Interviewer: The target is an acyl carrier protein from a candidate division KSB1 bacterium: MNKKESASMTNDIITEVKEVIGSSVKTGIAPENMPDDLRLAGDSLDSMAVTSLVLGLEEHFGFTFDDEDLSAEAFETVATLSQLVEKKLNGVHA

The starting antibody Fv, with heavy (HC) and light (LC) chains each numbered sequentially, is: VH: QVKLVQSGAEVKKPGASVKVSCKASGYTPTFYVFAWVRQAPGQGLEWIGEILAMFGNPNYAQKFQGRATMTADTSTSTVYMELSSLRSEDTAVYYCARISVKTGSNPVWGQGTTVTVSS VL: DIQMTQSPSSLSASVGDRVTITCQASQDIYKYLNWYQQKPGKAPKLLIYYADKLESGVPSRFSGSGSGTDYTFTISSLQPEDIATYYCQQLYDFPKTFGGGTKVEIK

Folding the sequences together gives this model.
Amino acid sequence: MNKKESASMTNDIITEVKEVIGSSVKTGIAPENMPDDLRLAGDSLDSMAVTSLVLGLEEHFGFTFDDEDLSAEAFETVATLSQLVEKKLNGVHA
Amino acid sequence: QVKLVQSGAEVKKPGASVKVSCKASGYTPTFYVFAWVRQAPGQGLEWIGEILAMFGNPNYAQKFQGRATMTADTSTSTVYMELSSLRSEDTAVYYCARISVKTGSNPVWGQGTTVTVSS
Amino acid sequence: DIQMTQSPSSLSASVGDRVTITCQASQDIYKYLNWYQQKPGKAPKLLIYYADKLESGVPSRFSGSGSGTDYTFTISSLQPEDIATYYCQQLYDFPKTFGGGTKVEIK
Repeated sequence: MNKKESASMTNDIITEVKEVIGSSVKTGIAPENMPDDLRLAGDSLDSMAVTSLVLGLEEHFGFTFDDEDLSAEAFETVATLSQLVEKKLNGVHA
Repeated sequence: QVKLVQSGAEVKKPGASVKVSCKASGYTPTFYVFAWVRQAPGQGLEWIGEILAMFGNPNYAQKFQGRATMTADTSTSTVYMELSSLRSEDTAVYYCARISVKTGSNPVWGQGTTVTVSS
Repeated sequence: DIQMTQSPSSLSASVGDRVTITCQASQDIYKYLNWYQQKPGKAPKLLIYYADKLESGVPSRFSGSGSGTDYTFTISSLQPEDIATYYCQQLYDFPKTFGGGTKVEIK
């Protein structure tokens, strides 16, 4: 892990995910005002927005999604998407 | 294991509408895009539009804006494409395809639905 | 819209020949380009995705290359079962346009 401590890593990740969402998807909510349980599913998230968000997360965090990562459950809310990003960054081991 | 089965052939008159269904069987936890592509007799492939089925937001080629309507019913794993104000130039085989949102890999294609528009 | 110019529109070659088909995009598509094979009466079949990646189960005589606006599809040794029409498609931006197709025949 770069300079981030493990105890605060999830909160930093959520903040960064909100910034990527704000530049990739029209939510009508500034990143600093997004609740963690903000639903991403619905009319605001079409195939173009999802592609933009996927590529934006890969670029920002420096990893690559597998097709198995891309699920409706993972993209349901800011929090669930942030959990997926954390999983990719940590290389989940059980 | 995933299979796309499209509705049967249609014969329509100019000015009518057609609604083609594409039913996915088999389960996968990954989400995909359902694209609609047509091919007129002796012609190449033409992209009509696509829908991210779980979220219900389609994108259409400009040529089809206002005439094409794509919807998804996730409870029946079925996507639909409706084309209105039909003309003879709309005579084609209409394909649905389930593809990866990122790269278009792992496609599953329906068998095609022939739509014939004649007076 | 991104225009995809595919060349040639048709070709005729002998079994064992190397076949090359090109697609030129009207702007950079960043390797978001697929190649399909279509036989009469059948749905298209994906051969190559992301410009140069071979789809699972596709024979290694098929390959792709390119970047930017210029992309190439190659059959290293043409086989009788490769008689088909081949299409490129860009997946970078909407509408996800196809090239005009290349009909490949055996002499």

Designer: All structures and binding effects here are computed predictions, with no experimental confirmation.

Interviewer: The first design combines HC T30M and HC E50L. In the antibody's CDR-H1, T30 has no steady contact, while its E50, in CDR-H2, hydrogen-bonds to target S47. What happens?

Designer: Predicted affinity decreases sharply, and the complex cannot be modeled reliably. Leucine cannot form the glutamate's hydrogen bond, which may matter, though either mutation could be responsible. The starting design remains the reference.

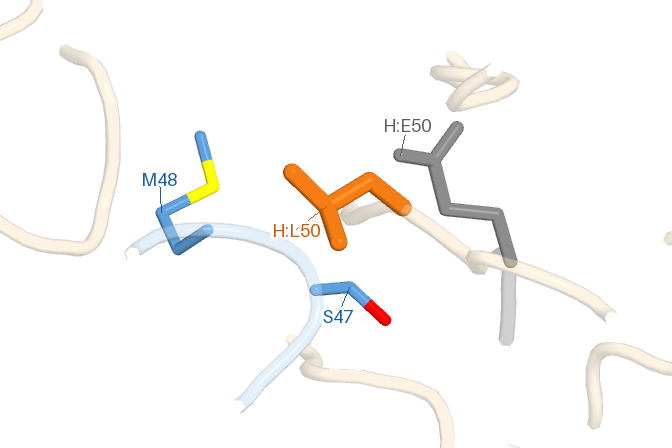
HC E50L near target S47 and M48, with the old side chain gray, the new one orange and target residues blue. In every panel, a dashed line is a polar contact in that particular model; some don't hold up in repeat predictions, and the text doesn't count them.

Interviewer: What about HC F55V? This CDR-H2 phenylalanine rests against target A41 and L45.

Designer: It is predicted to be neutral and is not kept. Valine only grazes target G42 and L45, but HC T30 gains contact with target A72, and HC V101 with target S47. Those shifts may offset the missing ring.

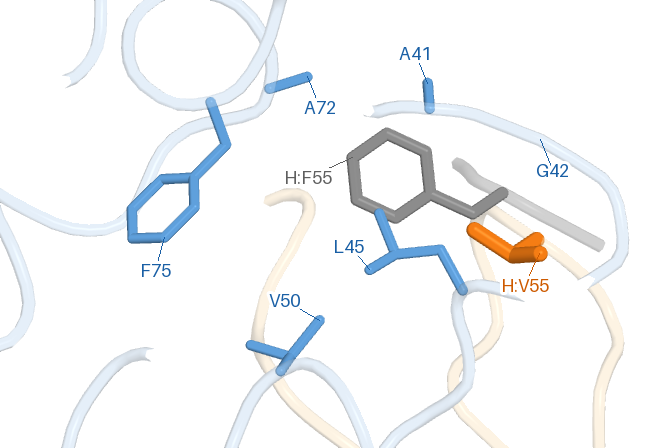
HC F55V with target A41, G42, L45, V50, A72 and F75.

Interviewer: Next come HC P29S and HC F31M in CDR-H1. The proline has no stable contact, and the phenylalanine lies against target V50, L70, S71 and F75.

Designer: The pair is predicted to be beneficial and becomes the reference. HC M31 packs against target V50, L70 and F75 and forms a backbone-to-backbone hydrogen bond with L70, while HC S29 brushes the same target loop. A flexible hydrophobic side chain and the removal of proline may together let the backbones meet.

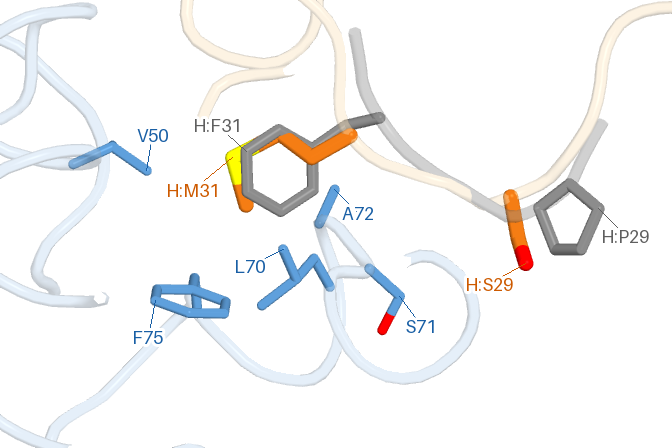
HC F31M and P29S with target V50, L70, S71, A72 and F75.

Interviewer: And HC V33I, where the CDR-H1 valine touches target S47?

Designer: Predicted affinity increases, so this is the new reference. Isoleucine still touches target S47, while HC M31 gains target A72 and HC V101 gains target L70. The extra carbon may fill space and settle the neighboring loops.

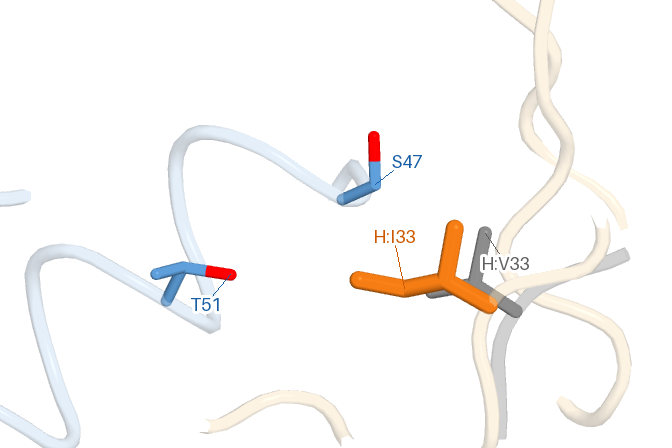
HC V33I with target S47 and T51.

Interviewer: Suppose we add HC S29D and HC I33E. The serine now shares a backbone hydrogen bond with target A72, and the isoleucine sits against target S47.

Designer: That is predicted to be very harmful, with no trustworthy bound structure. Both mutations bring negative charge toward an already acidic target, and glutamate replaces a hydrophobic contact residue. Either could explain the loss.

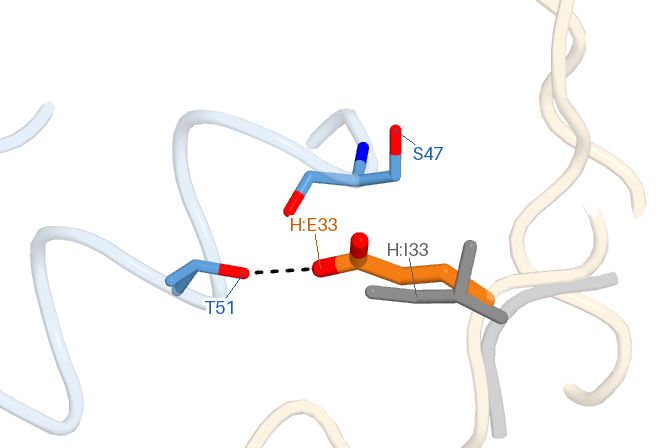
HC I33E with target S47 and T51.

Interviewer: How about HC G104Q in CDR-H3 with LC Y30S in CDR-L1? Neither original residue has a consistent contact.

Designer: Together they are predicted to be helpful, and both enter the reference. HC Q104 packs against target T51 and hydrogen-bonds to it, and LC F94 gains target D46, although HC M31 loses target V50. LC S30 makes no steady contact. The glutamine's amide is the more visible explanation, but this pair does not isolate it.

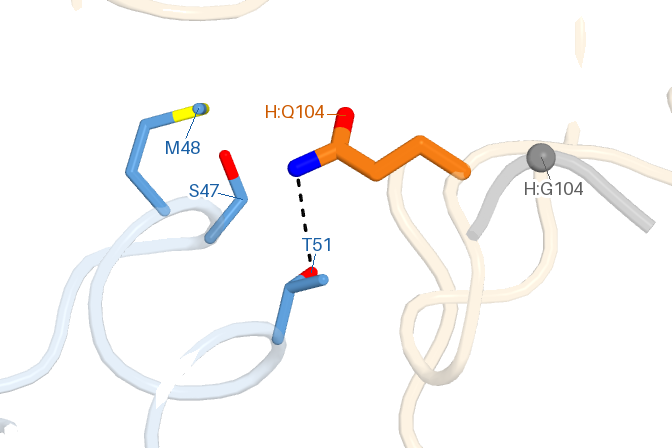
HC G104Q with target S47, M48 and T51.

Interviewer: Now HC F55L. In this reference, the ring contacts target A41, L45, A72 and F75.

Designer: The mutation is predicted to be harmless but brings no gain, so phenylalanine stays. Leucine retains target L45 and A72. Along with the valine result, this suggests that a smaller hydrophobic side chain is enough here.

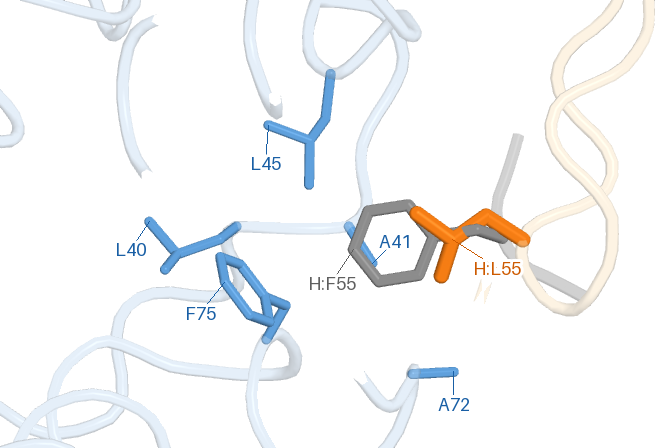
HC F55L with target L40, A41, L45, A72 and F75.

Interviewer: What does HC V101W do? This CDR-H3 valine packs against target V50, and its backbone hydrogen-bonds to target T51.

Designer: Predicted affinity falls steeply. Tryptophan keeps the hydrogen bond and touches target T51, V54 and L70, but HC M31 loses its backbone bond to L70 and its packing on target S71 and A72. The bulky ring probably crowds CDR-H1 away from that loop.

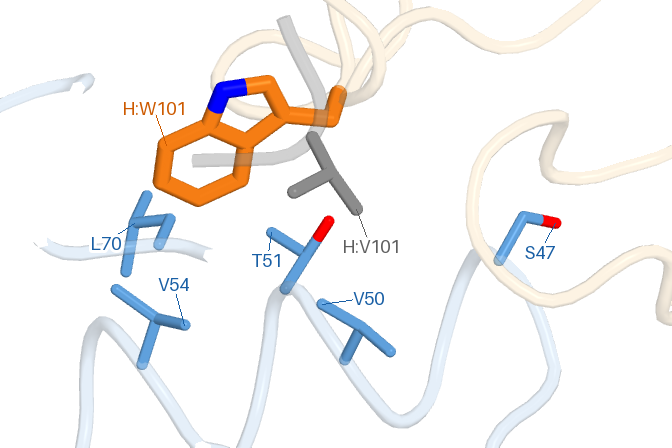
HC V101W with target S47, V50, T51, V54 and L70.

Interviewer: Take HC I33P with LC Y92H. The isoleucine contacts target S47, and the CDR-L3 tyrosine just skims target M48.

Designer: The combination is predicted to be strongly deleterious. Both contacts persist, but HC V101 loses target V50 and HC Q104 loses its hydrogen bond to target T51. Proline may distort the backbone and disturb nearby CDR-H3, though the histidine could contribute.

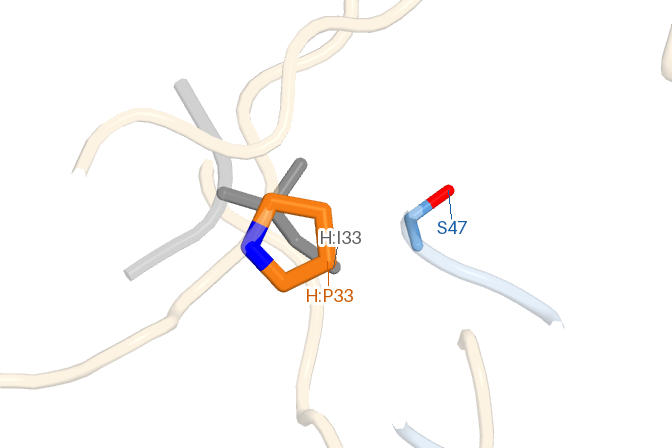
HC I33P with target S47.

Interviewer: Then HC K102M with LC Y32L? The CDR-H3 lysine packs against target V54, forms a salt bridge with target E58 and hydrogen-bonds to the backbone of target F65. The CDR-L1 tyrosine has no steady contact in this reference.

Designer: Predicted affinity decreases. Methionine packs against target V54, F65 and L70, while the leucine makes no stable contact. The added hydrophobic packing probably fails to repay the lost salt bridge and hydrogen bond, although the light-chain effect cannot be separated.

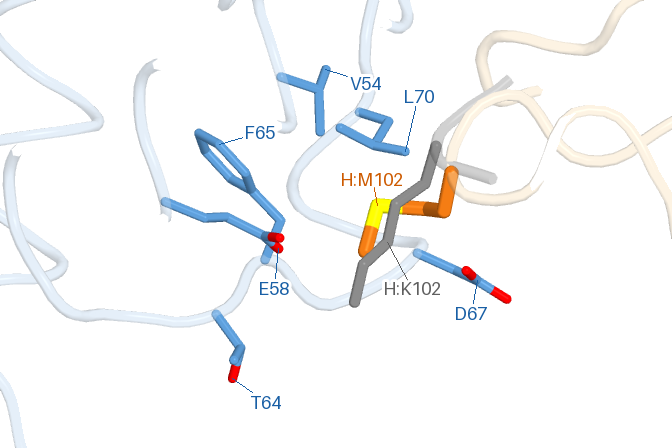
HC K102M with target V54, E58, T64, F65, D67 and L70.

Interviewer: Consider HC I33L and LC K96S. The isoleucine touches target S47, and the CDR-L3 lysine hydrogen-bonds to that same serine while lying against target M48.

Designer: These are predicted to be highly harmful. Leucine still meets target S47, but LC S96 has no lasting contact, and HC M31 loses target S71 and A72. Serine is probably too short to replace lysine, and leucine's different branching may also fit poorly.

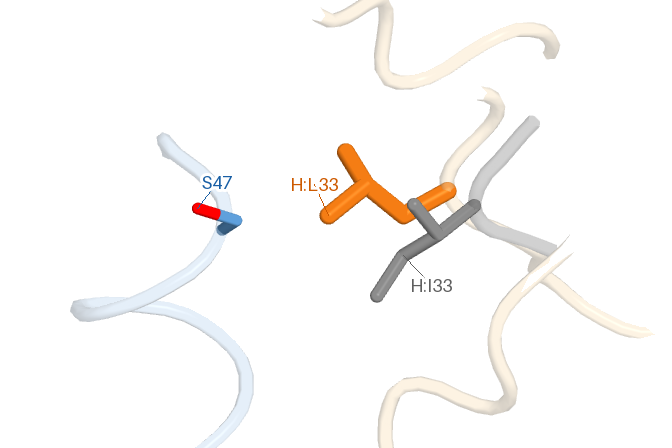
HC I33L with target S47.

Interviewer: What about HC Q104I alone, replacing the glutamine that packs on and hydrogen-bonds to target T51?

Designer: It is predicted to be deleterious. Isoleucine makes no steady contact, and LC F94 loses target D46. Since nothing else is mutated, this supports a real contribution from glutamine in the models, probably through its reach and polar tip.

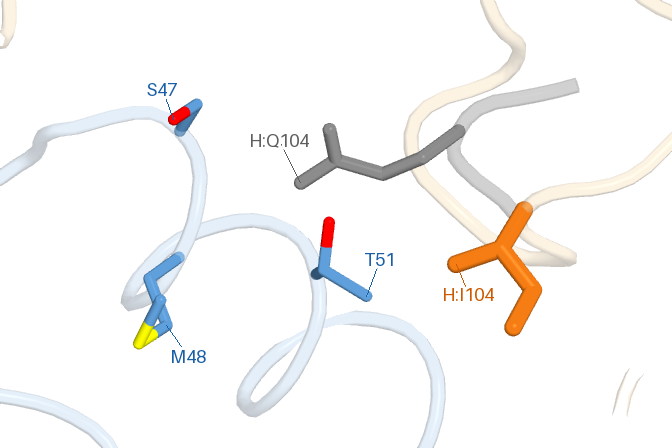
HC Q104I with target S47, M48 and T51.

Interviewer: Another design pairs HC N59V with HC V101S. The CDR-H2 asparagine lightly touches target D46, and the valine has its target V50 packing and backbone bond to target T51.

Designer: Predicted affinity goes down. HC V59 packs against target D46, and HC S101 keeps the backbone bond but loses target V50. That missing hydrophobic contact is a plausible cause, as is placing valine beside a charged aspartate.

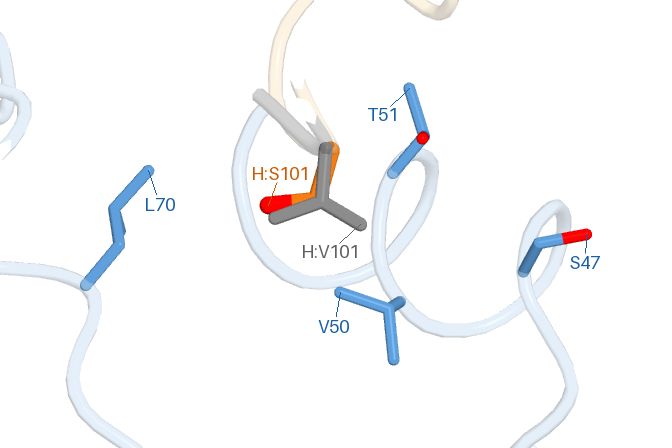
HC V101S with target S47, V50, T51 and L70.

Interviewer: And if HC V101S, replacing that same contact with target V50, comes with LC Y92I, where tyrosine grazes target M48?

Designer: This too is predicted to be harmful. The isoleucine grazes target M48 much as before, and serine again keeps the backbone bond without the packing. The shared loss points toward HC V101S, though it never appears alone. With tryptophan also disfavored, the site seems to suit a compact hydrophobic residue.

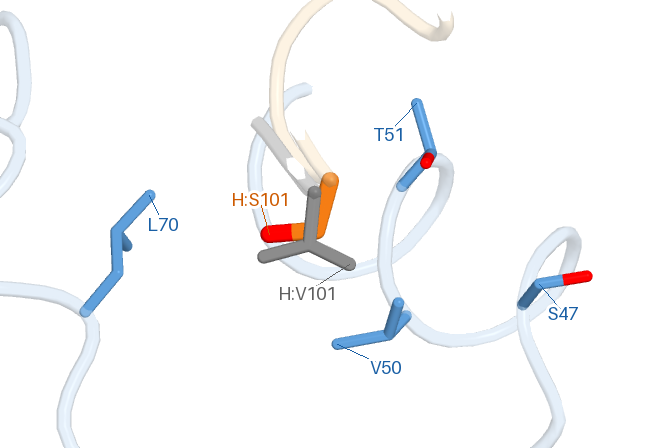
HC V101S with target S47, V50, T51 and L70.

Interviewer: How do HC Q104N and LC K96H fare? The glutamine bonds to target T51, and the lysine engages target S47 and M48.

Designer: Predicted affinity decreases. Asparagine has no steady contact, and histidine only brushes target M48, so neither keeps its predecessor's hydrogen bond. Both are polar but shorter, suggesting that reach matters at one or both positions.

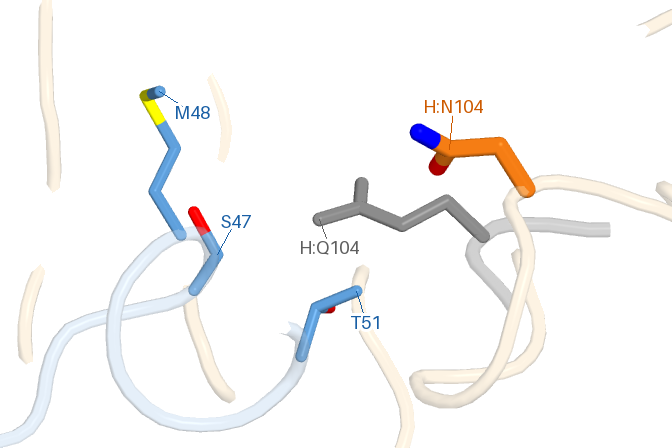
HC Q104N with target S47, M48 and T51.

Interviewer: Next, HC K102F with LC F94N. The lysine engages target V54, E58 and F65, and the CDR-L3 phenylalanine covers target D46 and M48.

Designer: The pair is predicted to be severely deleterious. HC F102 packs only against target F65, LC N94 retains only target M48, and HC V101 loses its backbone bond to target T51. As with methionine, removing the lysine's charge may be costly, and losing the light-chain ring could add to that.

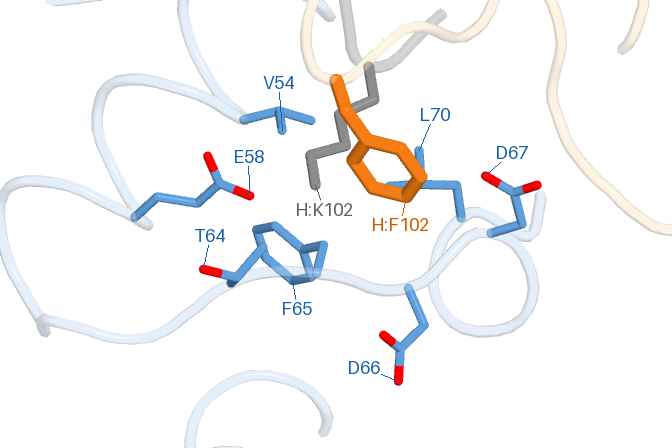
HC K102F with target V54, E58, T64, F65, D66, D67 and L70.

Interviewer: What of HC L52I and LC Y32R? The CDR-H2 leucine loosely touches target L45, D46, S47 and V50, and the tyrosine has no stable contact.

Designer: Predicted affinity is essentially unchanged, so the reference stands. Isoleucine packs against target S47 and V50, but HC Q104 loses its hydrogen bond to target T51, and the arginine finds no steady partner. Gains and losses may cancel.

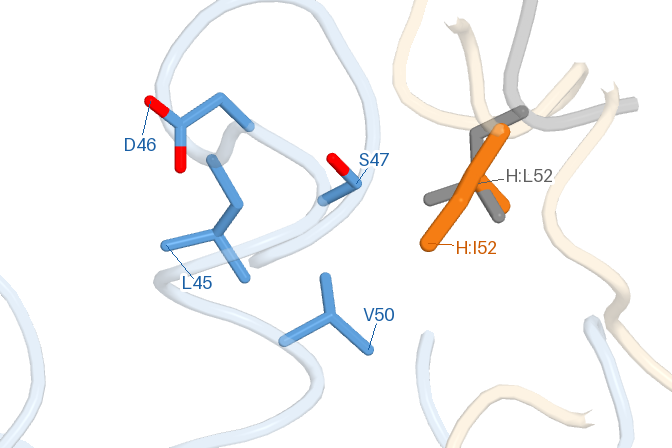
HC L52I with target L45, D46, S47 and V50.

Interviewer: And HC T30S, where the threonine rests against target D67?

Designer: It is predicted to be neutral and is not adopted. Serine hydrogen-bonds to the backbone of target D67, apparently an even trade for threonine's packing.

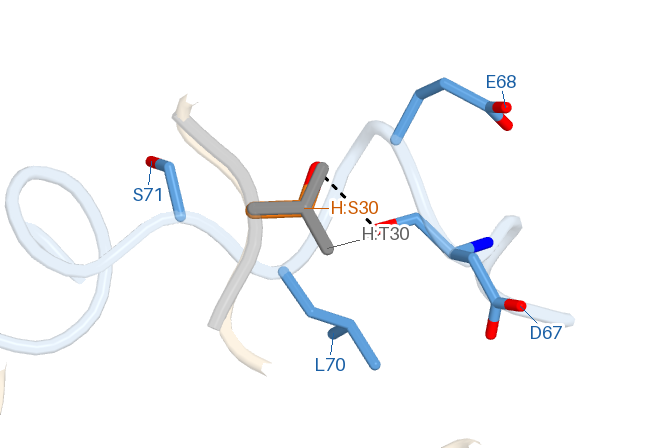
HC T30S with target D67, E68, L70 and S71.

Interviewer: Which design is best overall?

Designer: The one carrying HC P29S, F31M, V33I and G104Q with LC Y30S. Its predicted affinity is far higher than at the start, with moderate confidence in the modeled interface. Its sequence is: VH: QVKLVQSGAEVKKPGASVKVSCKASGYTSTMYIFAWVRQAPGQGLEWIGEILAMFGNPNYAQKFQGRATMTADTSTSTVYMELSSLRSEDTAVYYCARISVKTQSNPVWGQGTTVTVSS VL: DIQMTQSPSSLSASVGDRVTITCQASQDISKYLNWYQQKPGKAPKLLIYYADKLESGVPSRFSGSGSGTDYTFTISSLQPEDIATYYCQQLYDFPKTFGGGTKVEIK

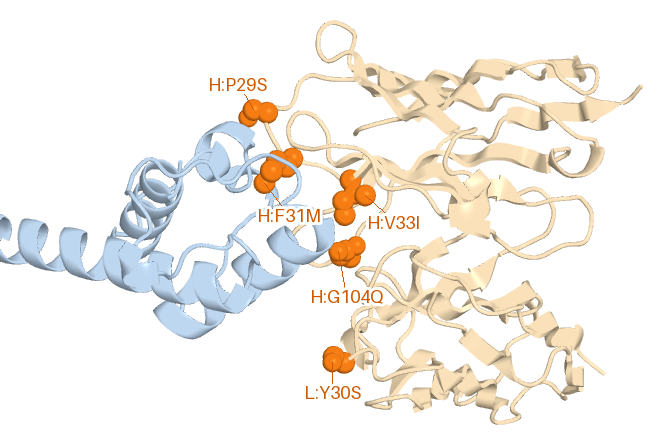
The whole final complex, with the target pale blue, the binder pale orange and side chains that differ from the start as orange spheres.

Interviewer: So what does this target want from a binder?

Designer: The predictions favor snug hydrophobic packing surrounded by polar groups long enough to reach their partners. In CDR-H1, that means methionine at HC 31 against the target's L70 to F75 stretch, and isoleucine at HC 33 against target S47. In CDR-H3, they favor compact valine at HC 101 on target V50, positively charged lysine at HC 102 for target E58 and the F65 backbone, and glutamine at HC 104 for target T51.

They also favor keeping HC E50 and LC K96 hydrogen-bonded to target S47, and LC F94 over target D46 and M48, although that evidence comes from paired mutations. HC 55 tolerates smaller hydrophobic residues, and HC 30 accepts serine or threonine.

The models argue against a bulky ring at HC 101 and, less directly, against serine there, acidic additions or proline at the CDR-H1 positions tried, and trading the lysines or glutamine for side chains that cannot keep their polar contacts.